User: How does a binder grip a surface that mixes greasy side chains, charges and polar loops? The target is the bacillithiol system redox-active protein YtxJ from Bacteroidota, possibly just one domain of it, and the design is a 94-residue minibinder.

Target sequence: MIDWKNITSTDQYEELIRESFDKPLIIFKHSRSCGISSMALRRFEKDIHPTNEINLTMVNVRADRKVSNYIAEQHQITHESPQLLLIKNGKIVYHASHSHINANEVLNQLSISDN

Starting design: MSEEELIDEIALSIAKAMDKIAKEKGLTHDQYQEIFGKNFKIILKEAKKIANYSYEEKKKEFSKVIEENKKEFDKVFGEKEKEKLAEELAKALQ

Model: It has to cover nonpolar surface while finding partners for the polar groups it takes away from water. The target's helical part offers nonpolar I36 and M39 along with positive R42, R43 and K46, and its loops offer H79, E80, S81, H98, S99 and H100. The binder meets them with helices 1 and 2. Every structure and change in binding here comes from computation, not measurement.

User: With the starting sequence as the working design, what does K16H+F36Y do?

Model: Predicted binding is much weaker. Originally, the binder's K16 on helix 1 only grazes the target's S99, and its F36 on helix 2 grazes the target's I36. The mutant has no reliable binding pose, so its contacts are unknown. A hydroxyl might be awkward beside nonpolar I36, but the mutations cannot be separated here.

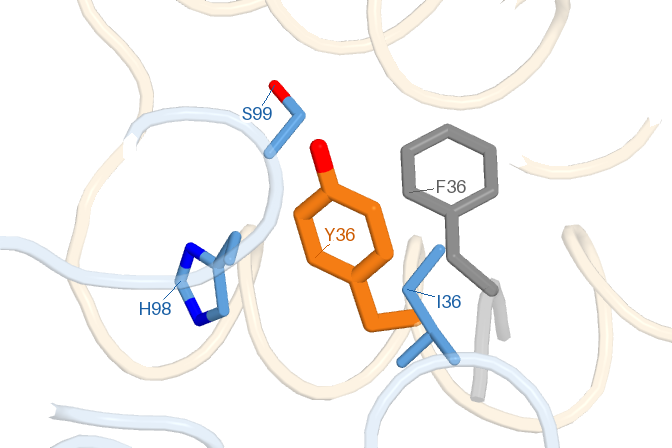
F36Y near the target's I36, H98 and S99, with the old side chain gray, the new one orange and target residues blue. In every panel, a dashed line is a polar contact in that particular model; a bond that most other predictions lack is treated as absent in the text.

User: What about A11V+Y32R?

Model: This pair also weakens predicted binding greatly, leaving no trustworthy pose. The binder's A11 on helix 1 lightly touches the target's M39, while Y32 on helix 2 rests against the target's I36 and H98. Valine adds branched bulk, and arginine replaces a flat ring with a flexible, charged chain. Either could disturb the fit.

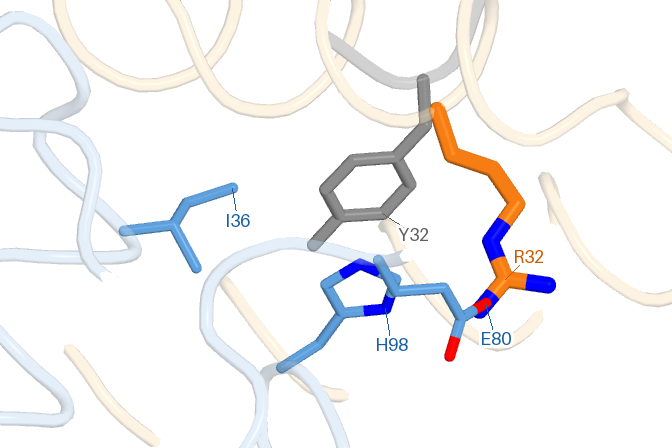
Y32R overlaid on the earlier design's pose, with the target's I36, E80 and H98.

User: And L12V on helix 1?

Model: Predicted binding is weaker. Leucine and valine both lie against the target's R43, so the contacts alone do not explain it. Valine is shorter and less suited to a helix, and it may cover the nonpolar stem of the arginine less well.

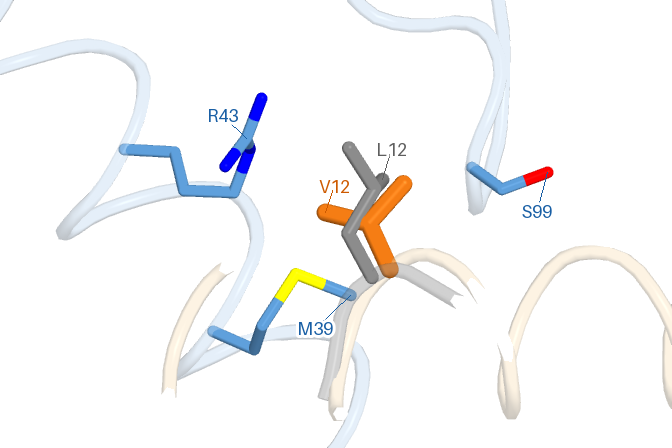
L12V with the target's M39, R43 and S99.

User: How does D19I fare, further along that helix?

Model: It gives far weaker predicted binding. The binder's D19 sits against the target's H98 and hydrogen-bonds to the side chain and backbone of S99. Isoleucine's side chain cannot form hydrogen bonds, which probably explains why no dependable pose emerges.

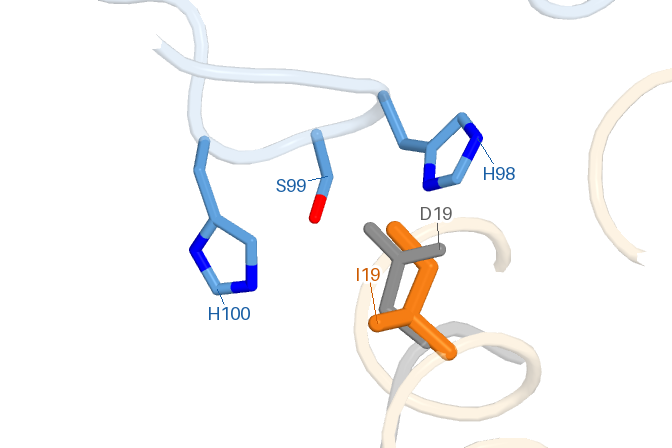
D19I overlaid on the earlier design's pose, with the target's H98, S99 and H100.

User: What happens with H29E on helix 2?

Model: Predicted binding is stronger, and this becomes the working design. Histidine simply leans on the target's E80 and S81. Glutamate stays against E80 and adds hydrogen bonds to the S81 backbone and to H98. Elsewhere, the binder's E9 gains a salt bridge with the target's R43. Like charges repel, so an acid beside E80 looks unpromising, but the new bonds apparently outweigh that cost.

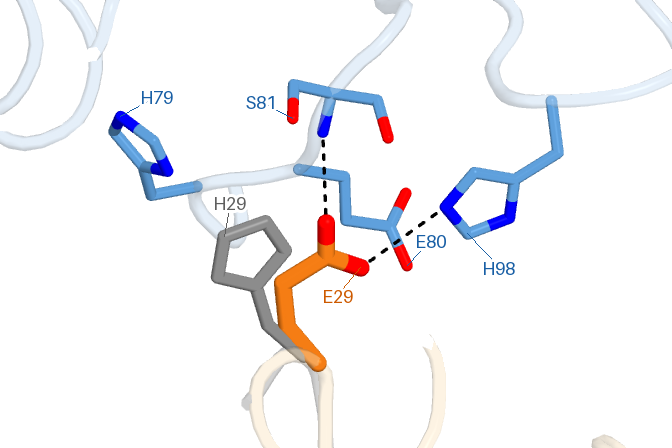
H29E with the target's H79, E80, S81 and H98.

User: Does V76I on helix 3 change anything?

Model: Predicted binding is essentially unchanged. Neither side chain makes lasting contact with the target, so the extra carbon has no obvious partner there. The working design keeps valine.

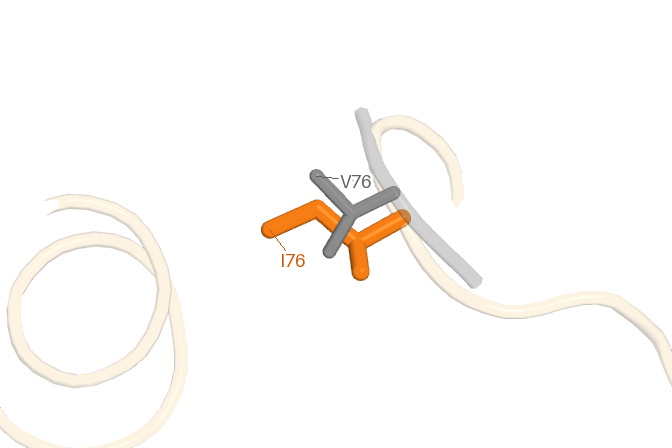
V76I, with no target residue close enough to draw.

User: What comes of E5S+D19Y, both on helix 1?

Model: Predicted binding is much weaker, and the pose becomes uncertain. The binder's E5 only brushes the target's K46, whereas D19 hydrogen-bonds to S99. Replacing that compact acid with a bulky ring is the likelier cause, given D19I, though losing negative charge near K46 could contribute.

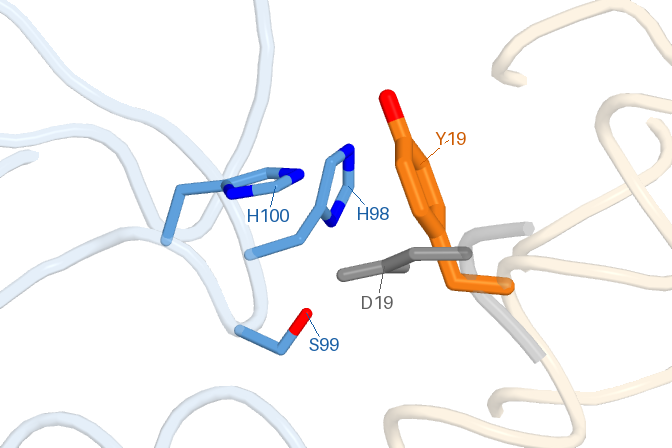
D19Y with the target's H98, S99 and H100.

User: And E29R+K41R on helix 2?

Model: Together they make predicted binding far weaker, with no reliable pose. The binder's K41 has no persistent target contact, so suspicion falls on E29R, although it is not isolated. Arginine might seem a natural partner for the target's E80, but its side chain donates hydrogen bonds and cannot take over glutamate's role as an acceptor near S81 and H98.

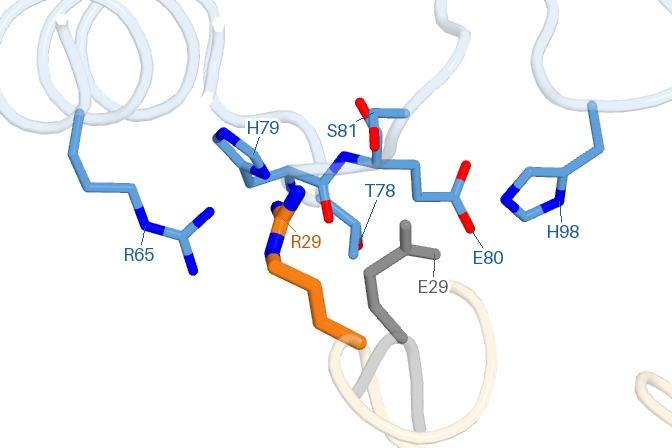
E29R overlaid on the earlier design's pose, with the target's R65, T78, H79, E80, S81 and H98.

User: What does E29Y do alone?

Model: It weakens predicted binding sharply. Tyrosine lies across the target's H79, E80 and S81, but the hydrogen bonds to the S81 backbone and H98 disappear. Covering this loop and removing the repulsion with E80 seem to be poor compensation.

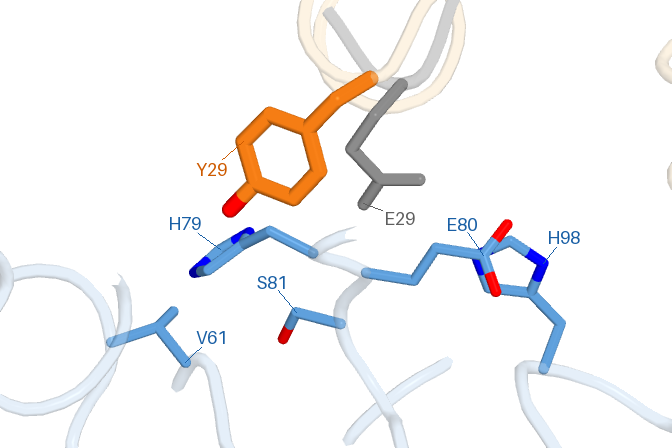
E29Y with the target's V61, H79, E80, S81 and H98.

User: And in combination, as D8E+E29Y?

Model: Predicted binding is again much weaker than for the working design. Tyrosine makes the same trade as before. On helix 1, the binder's D8 forms salt bridges with the target's R42 and K46, and its backbone hydrogen-bonds to R43. The longer glutamate keeps only the bridge to K46. New packing of the binder's A15 against M39 and D19 against H98 does not rescue the design. Since E29Y alone causes a large drop, the effect of D8E remains unclear.

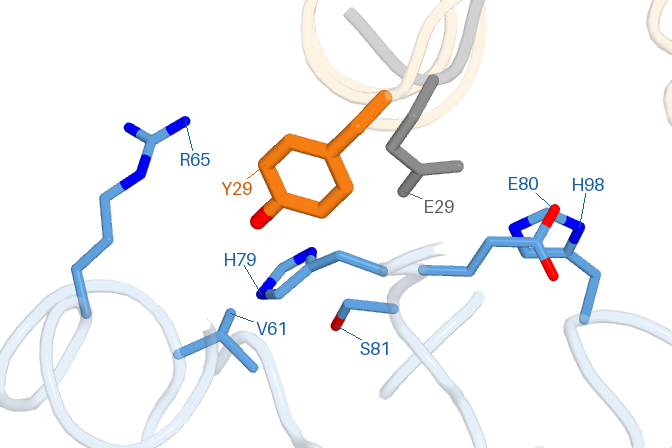
E29Y, from the D8E+E29Y design, with the target's V61, R65, H79, E80, S81 and H98.

User: How about D19N?

Model: Far weaker binding is predicted. Asparagine only skims the target's H98, S99 and H100, without aspartate's hydrogen bonds to S99. It is nearly the same size, but is neutral and has a donor in place of one accepting oxygen. Together with the other substitutions here, that suggests the loop needs the carboxylate itself.

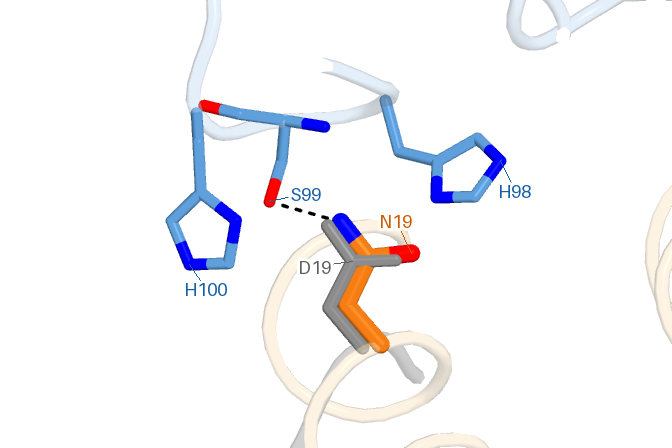
D19N with the target's H98, S99 and H100.

User: What is the result of K16H+M18A on helix 1?

Model: Predicted binding is weaker. Histidine now nestles against the target's S99 and hydrogen-bonds to it, where lysine hardly reaches, and the binder's Q33 gains a hydrogen bond to S81. Alanine loses methionine's faint touch on the target's I36. The contacts do not readily explain the decline, though removing methionine may loosen the binder's own packing. K16H can evidently coexist with a defined pose, which hints at F36Y as the trouble in the earlier pair.

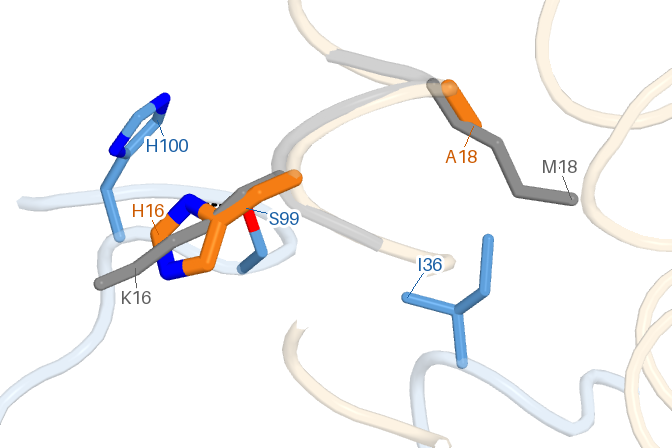
K16H and M18A with the target's I36, S99 and H100.

User: And D8Y?

Model: That mutation makes predicted binding much weaker. Aspartate's salt bridges to the target's R42 and K46 vanish, along with the backbone hydrogen bond to R43, and tyrosine finds no stable contact. A neutral ring seems a poor substitute for an acid facing this positive cluster.

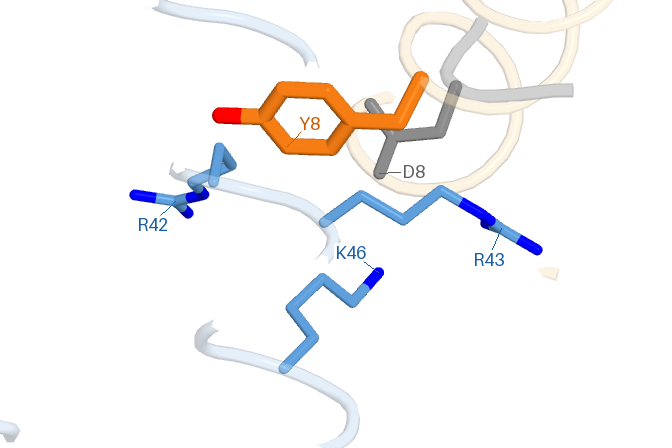
D8Y with the target's R42, R43 and K46.

User: Where does E29S land?

Model: Predicted binding is weaker, though less severely than with tyrosine. Serine hydrogen-bonds to the backbone of the target's H79, but gives up glutamate's bonds to S81 and H98 and its packing against E80. A small polar group may suit the loop in part while lacking the reach and charge to link those residues.

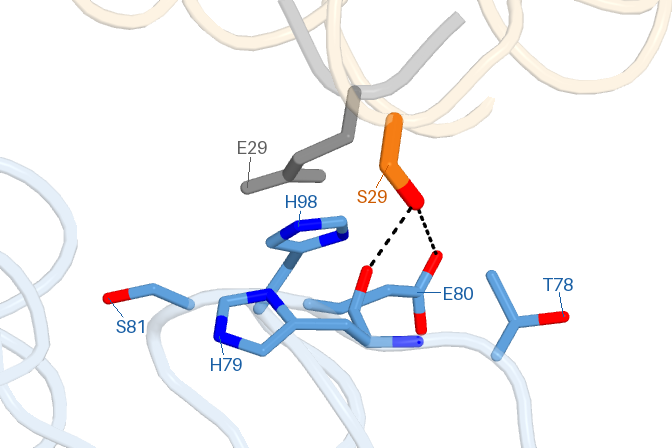
E29S with the target's T78, H79, E80, S81 and H98.

User: What about L12Y+Y32F?

Model: The pair strengthens predicted binding and is carried into the working design. At binder position 12, leucine rests only on the target's R43, while tyrosine spreads over M39, R43 and S99. F32 keeps the contacts with I36 and H98, so the hydroxyl there appears dispensable. The binder's D19 also gains packing and a hydrogen bond with H98. Broader coverage by Y12 is a plausible reason and fits the loss with smaller valine, but neither mutation is tested alone.

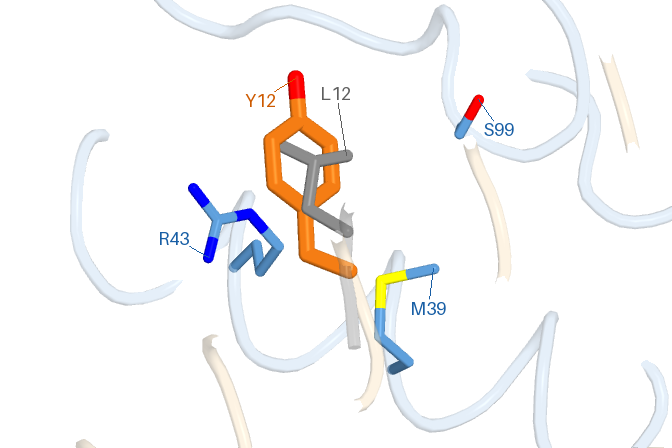
L12Y with the target's M39, R43 and S99.

User: And I35L on helix 2?

Model: Predicted binding stays about level. Neither isoleucine nor leucine holds a contact with the target, and they are alike in size and greasiness. The working design retains isoleucine.

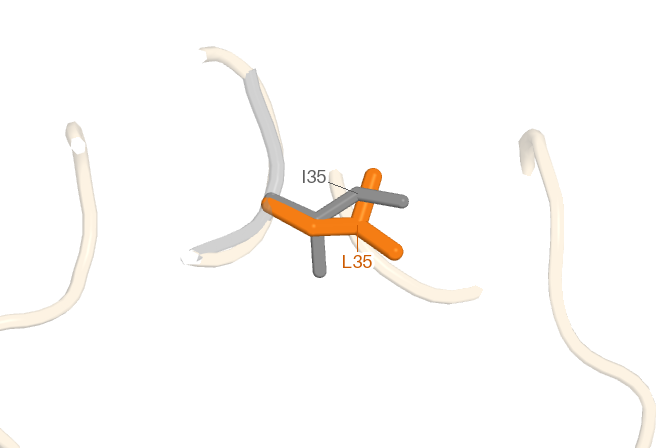
I35L, with no target residue near enough to show.

User: Which design is best overall?

Model: The one carrying L12Y+H29E+Y32F. Its predicted binding is much stronger than that of the starting design, and its interface is modelled with confidence.

Final design: MSEEELIDEIAYSIAKAMDKIAKEKGLTEDQFQEIFGKNFKIILKEAKKIANYSYEEKKKEFSKVIEENKKEFDKVFGEKEKEKLAEELAKALQ

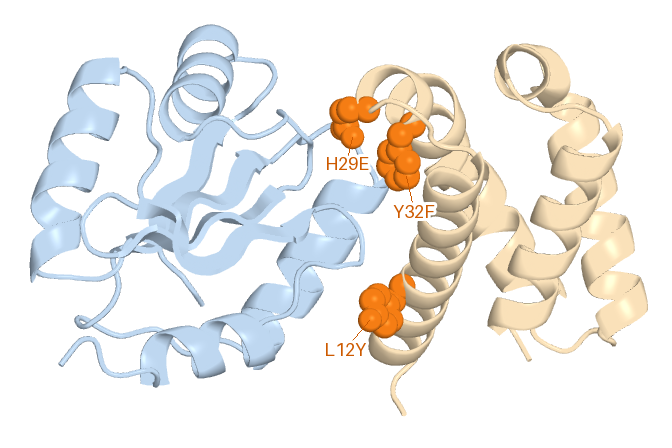
The whole final complex, with the target pale blue, the binder pale orange and side chains that differ from the start as orange spheres.

User: So what does this target want from a binder?

Model: The predictions favor well-placed acids around a nonpolar center. On the binder, D8 pairs with the target's R42 and K46, and E9 with R43. Position 19 favors aspartate for hydrogen bonds to H98 and S99. Position 29 favors glutamate for the S81 backbone and H98, despite nearby E80, and Q33 also bonds to that backbone.

In the center, the favored design has a broad ring at position 12 covering the target's M39, R43 and S99, and another at 32 against I36 and H98. The binder's A11 on M39 and F40 on G35 and I36 complete the patch, although neither is tested alone.

The predictions argue against replacing the acids at 8, 19 and 29 with neutral side chains, even one as similar as asparagine at 19, and against shrinking position 12 to valine. Arginine at 29 or 32 is suspect, on evidence from paired mutations only. Conservative swaps away from the interface, at 35 and 76, offer no predicted gain.